The target is thioredoxin from Diptera.

Target sequence: MVYQVKDKADLDGQLTKAAGKLVVLDFFATWCGPCKMISPKLVELSAQYPDSVVILKIDVDDCEDIAMEYNISSMPTFVFLKNGDKIQEFAGANATRLEDVIKANI

Starting nanobody, numbered sequentially along the chain: QVQLQESGGGLVQPGGSLRLSCAASGSISYIIQMGWYRQDPGKGRELVALIFDDGSLEYAGSVKGRFTISRDNAKNTVYLEMSSLKPEDTAVYYCNAAIWNLRRKRTEFWGQGTQVTVSS

Modelled complex:
């Protein structure tokens, strides 16, 4: 499932709901070209691992407080969490790396 | 703060070539687009060429096929290769960048301009 986070409280609820699963935070912007290019791959990966992976999209312009908490300076940035702990992070629309990290952590 | 430094302008004969450079420096987070505009005295700035964060390009119709924009991401530098220059291309050429960061959001920056003169 790919879900767009509304605010910090919503993110916290989604993280609680996703306990036991790999959570992928996708920090994006609506004007970000590479973010648009990788978006279909996120949908594909979410559908491929529906019981193991939750993908949460975070618009850096709408959710400034969340973006500041994670020190986002480039888009897209993918942050990988399990049970609230960050396990990995990288920036850039690298679909192969995105898939590899997901597979390694489910 | 971001600074844009242009170079490469000058005087050239019709049919000639010039290469403009623009280097961005300072507190650069995410470059959305960079490129070139040009301006005759008393007129608004006209788009010449842009390169976007996804690598796509936009050219004004009047320069398409004669000008080529490119970028060196490692140096935050954009280049404009101008060939088959015409007297109509005479203008001050301004580097432009739209840059995003968390605090300032999308902000446009401009260079001081470099004169290109195409004359016999």

Every structure and binding outcome here is a prediction, with no experimental measurement behind it.

## Variant 1: L102Y

Trying L102Y, predicted binding drops sharply. The binder's Leu102, in CDR3, rests against the target's helical Ala67 and Met68. With tyrosine there, no reliable complex emerges, perhaps because the larger ring fits this nonpolar patch poorly. The starting design remains the parent sequence.

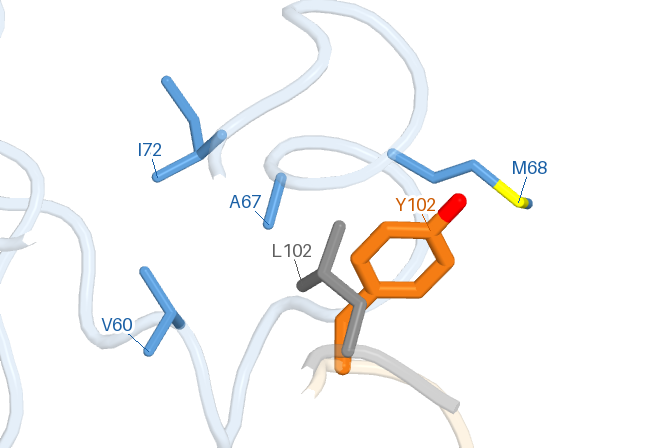
L102Y, with the old side chain gray, the new one orange, and target Val60, Ala67, Met68 and Ile72 blue. These views use one predicted model apiece and draw its polar contacts as dashes; some don't hold up in repeat predictions, and the text doesn't count them.

## Variant 2: S29L+Y30M+D54V

Flagging S29L+Y30M+D54V: predicted to be much looser than the parent sequence. In the parent's CDR1, Ser29 hydrogen-bonds to the target's Ser73 backbone, and Tyr30 lies against target Trp31, Ser74 and Met75. In CDR2, Asp54 touches target Gly33. The variant cannot be placed reliably, and no single substitution can be blamed.

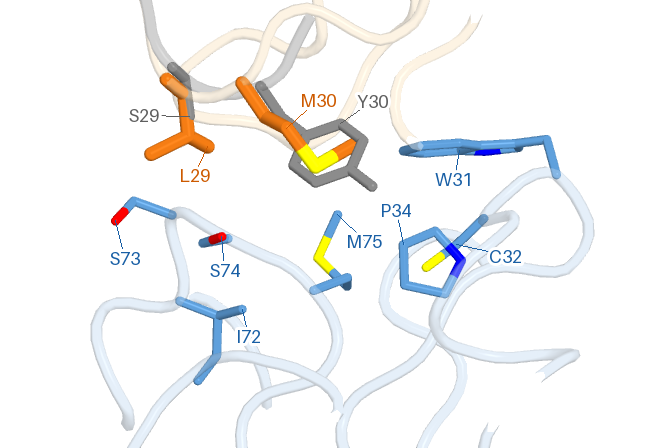
Y30M and S29L overlaid on the parent's pose, near target Trp31, Ser73, Ser74 and Met75.

## Variant 3: D53T

Once D53T is made, the binder is expected to grip far more loosely than the parent sequence. Its Asp53 hydrogen-bonds to the target's Gly33 backbone and leans on Pro34. Threonine, branched and uncharged, may be unable to reproduce that bond, and no convincing binding mode remains.

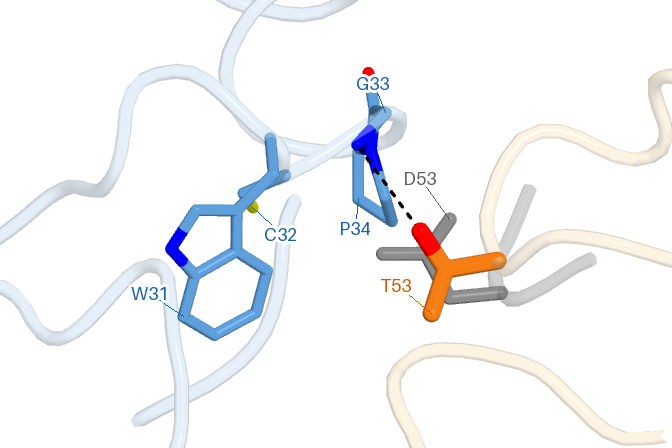
D53T beside target Trp31, Cys32, Gly33 and Pro34.

## Variant 4: R106K

With R106K, the modelled association improves. This CDR3 substitution keeps the positive charge on a smaller end group. Neither residue touches the target consistently in this comparison, so contacts do not explain the gain. The variant becomes the parent sequence.

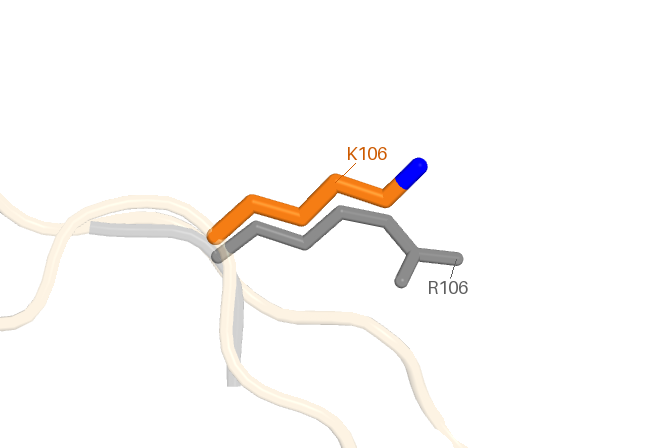
R106K, with no target residue near enough to draw.

## Variant 5: Y30P

In the computed complex, Y30P binds much less favorably than the parent sequence and has no dependable orientation. Proline removes the aromatic ring that meets target Trp31, Ser74 and Met75. It also restricts the backbone, which could distort CDR1.

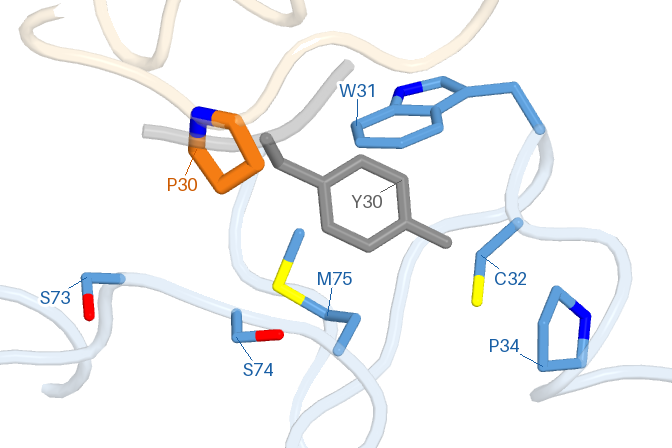
Y30P superimposed on the parent's pose, beside target Trp31, Ser74 and Met75.

## Variant 6: K105L

Note on K105L: it greatly weakens predicted affinity. The binder's Lys105, in CDR3, lies against the target's helical Glu64 and forms a salt bridge with it. Leucine offers hydrocarbon but no charge, and losing that pairing plausibly explains why the binder's placement becomes uncertain.

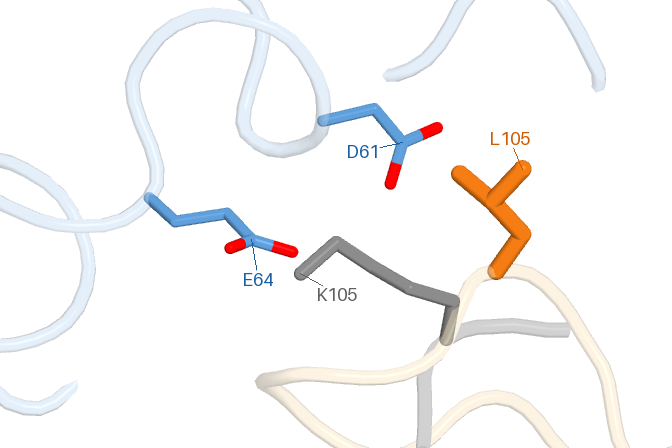
K105L near target Asp61 and Glu64.

## Variant 7: S29W+Y30R+K105D

Trying S29W+Y30R+K105D, modelled binding falls steeply, leaving no well-defined complex. Bulky tryptophan replaces the serine bonded to target Ser73, arginine replaces the ring against target Trp31 and Met75, and aspartate reverses the charge facing target Glu64. Repulsion there is a reasonable suspect, but the effects cannot be separated.

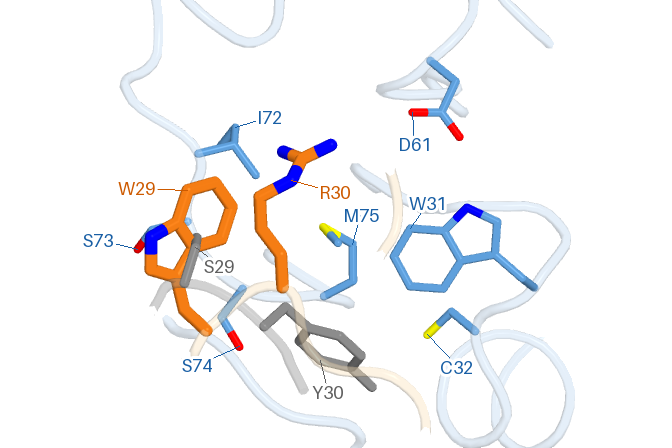
Y30R and S29W laid over the parent's pose, near target Trp31, Ser73, Ser74 and Met75.

## Variant 8: Y30W

Flagging Y30W: expected to be far looser than the parent sequence, with no trustworthy placement. Tryptophan keeps the position aromatic, so aromaticity alone seems insufficient. Its fused rings may be too broad for the space tyrosine occupies against target Trp31, Ser74 and Met75.

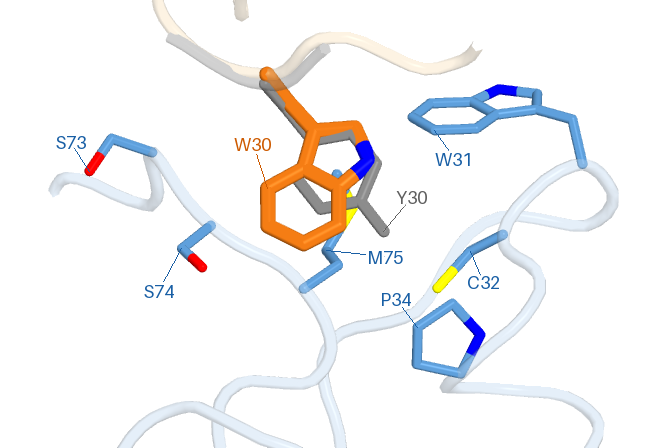
Y30W beside target Trp31, Ser74 and Met75.

## Variant 9: S29N+Y30F+L102R

Once S29N+Y30F+L102R is made, the predicted grip is much weaker than that of the parent sequence. Asparagine changes the hydrogen-bonding group facing target Ser73, phenylalanine drops the hydroxyl from the ring against target Trp31, and arginine brings charge to target Ala67 and Met68. No clear pose results, and the effect of phenylalanine alone stays unknown.

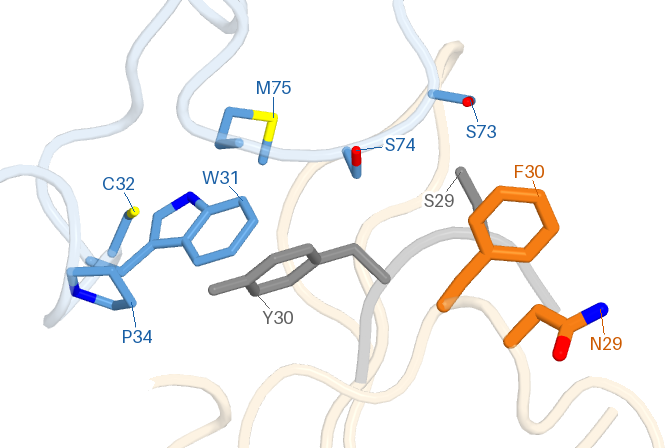
Y30F and S29N near target Trp31, Ser73, Ser74 and Met75.

## Variant 10: S29G

With S29G, the computed association improves. Glycine gives up serine's hydrogen bond to the target's Ser73 backbone and only grazes that residue. Meanwhile, binder Trp100 gains contact with target Ile72, and binder Leu102 with target Asn71 and Ile72. Removing the side chain may let CDR3 settle closer to this target loop. S29G joins R106K in the parent sequence.

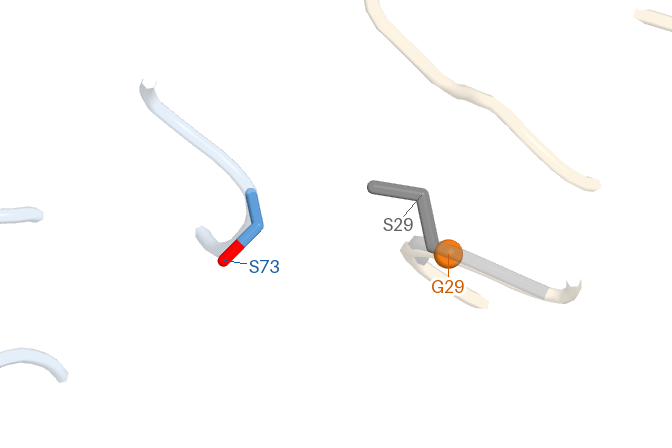
S29G next to target Ser73.

## Variant 11: I28V+F52K+A98L

In the modelled complex, I28V+F52K+A98L binds more favorably than the parent sequence. The substitutions trim a CDR1 side chain, exchange a CDR2 ring for a charged chain, and add bulk in CDR3. None of these positions contacts the target steadily before or after, and binder Trp100 loses its hydrogen bond to target Asp61. The contacts leave the gain unexplained, and credit belongs to the set, which is carried forward whole.

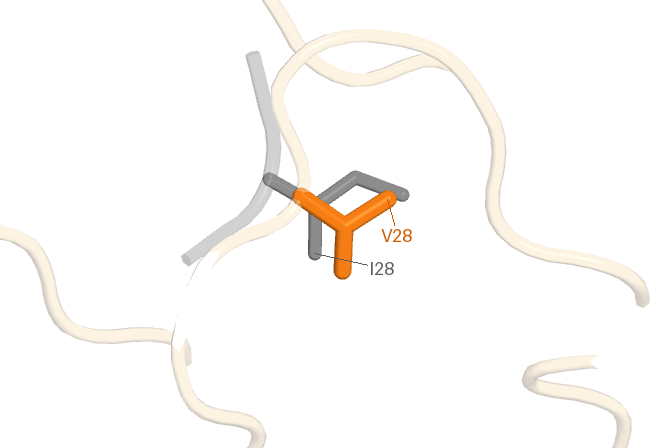
I28V, with no target residue within drawing distance.

## Variant 12: Y30H

Note on Y30H: it leaves predicted affinity about as it is. Like tyrosine, histidine sits against target Trp31, Ser74 and Met75, suggesting that a single flat ring suits the site. It adds a backbone-to-backbone hydrogen bond with target Ser73 and a hydrogen bond to the Met75 backbone, without clear net benefit. The parent sequence keeps Tyr30.

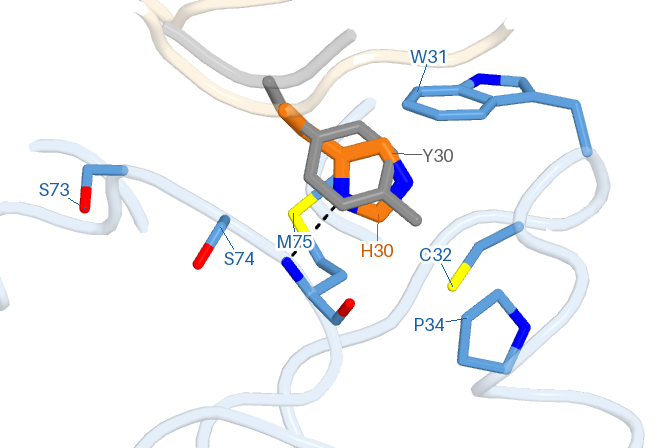
Y30H among target Trp31, Ser73, Ser74 and Met75.

## Variant 13: L102Y

Trying L102Y on the updated parent sequence, predicted binding drops. Binder Leu102 now spans target Ala67, Met68, Asn71 and Ile72. Tyrosine keeps Met68 and Asn71 and hydrogen-bonds to the latter, but loses Ala67 and Ile72. Binder Trp100 regains its bond to target Asp61 while losing the parent's contact with target Ser73. The added hydrogen bonds apparently fail to repay the lost packing, and leucine stays.

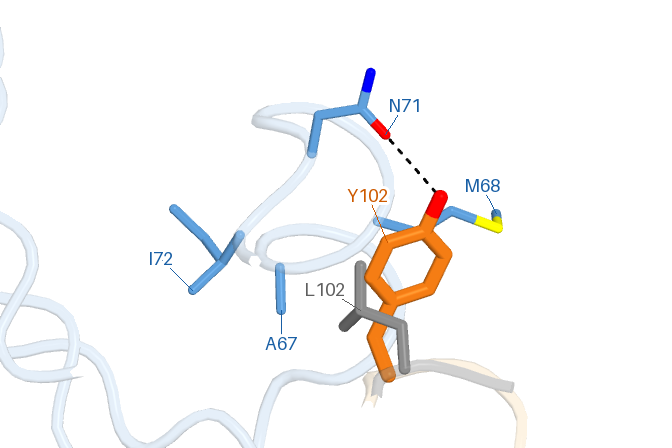
L102Y beside target Ala67, Met68, Asn71 and Ile72.

## Variant 14: D53R+D54S+L102G

Flagging D53R+D54S+L102G: computed to be much looser than the parent sequence, with no credible docked arrangement. The binder loses the aspartates that meet target Gly33 and Pro34, along with the leucine side chain covering target Ala67, Met68, Asn71 and Ile72. Either region, or both, could account for the decline.

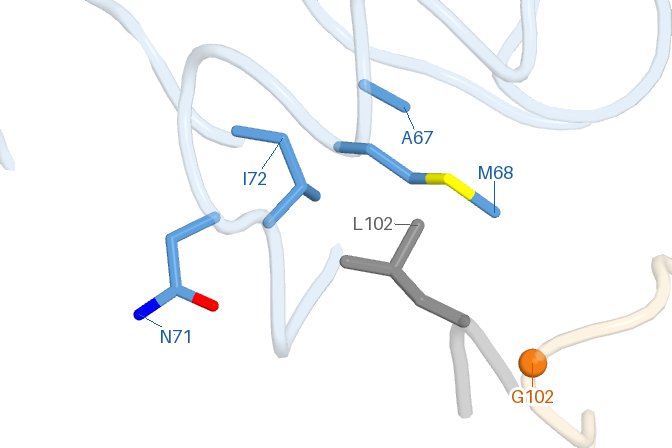
L102G overlaid on the parent's pose, near target Ala67, Met68, Asn71 and Ile72.

## Variant 15: D53T

Once D53T is made in the current parent sequence, the binder is again expected to grip far more loosely, and its position is unresolved. The same result in a different background supports the inference that Asp53's hydrogen bond to the target's Gly33 backbone, or its fit against Pro34, anchors CDR2.

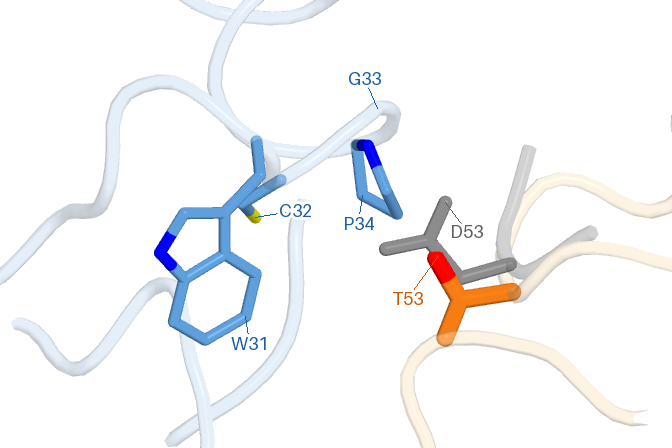
D53T near target Trp31, Cys32, Gly33 and Pro34.

## Variant 16: W100S

With W100S, the predicted association deteriorates severely. The binder's Trp100 spreads across target Trp31, Val60, Ile72, Ser73 and Met75. Small, polar serine probably leaves this largely hydrophobic surface uncovered, and no reliable pose survives. Tryptophan stays.

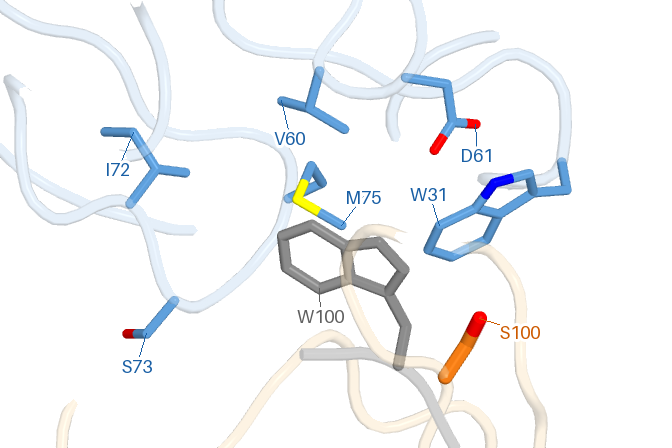
W100S among target Trp31, Val60, Asp61, Ile72, Ser73 and Met75.

## Final design

The best design is variant 11, which carries I28V+S29G+F52K+A98L+R106K relative to the start. It is predicted to bind far better than the starting nanobody, with moderate confidence in the interface. In this complex, binder Lys106 rests against target Trp31, a contact that is not steady when R106K first enters.

Final sequence: QVQLQESGGGLVQPGGSLRLSCAASGSVGYIIQMGWYRQDPGKGRELVALIKDDGSLEYAGSVKGRFTISRDNAKNTVYLEMSSLKPEDTAVYYCNALIWNLRRKKTEFWGQGTQVTVSS

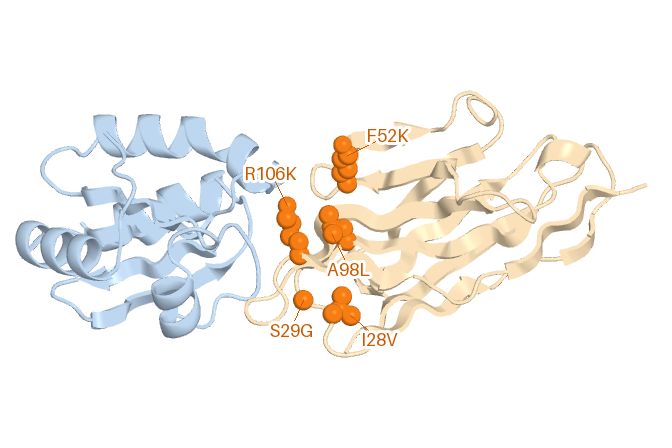
The whole final complex, with the target pale blue, the binder pale orange, and side chains that differ from the start as orange spheres.

## What this target wants

The predictions favor a large aromatic side chain at binder position 100, where tryptophan covers target Trp31, Val60, Ile72 and Met75. At binder position 30, they favor tyrosine or histidine against target Trp31, Ser74 and Met75. Binder Ile32 also meets target Trp31, though it is never varied. At position 102, leucine is preferred to tyrosine for the target patch formed by Ala67, Met68, Asn71 and Ile72.

Around this packing, the favored polar contacts are binder Asp53 to the target's Gly33 backbone and binder Lys105 to target Glu64. Glycine is preferred to serine at binder position 29, and lysine to arginine at 106, while Val28, Lys52 and Leu98 are supported only as a group.

The predictions argue against proline or tryptophan at binder position 30, threonine at 53, serine at 100, and losing the positive charge at 105. They also discourage trading packing for hydrogen bonds: variants that add such bonds here do no better, while the variant that gives one up and broadens its packing improves.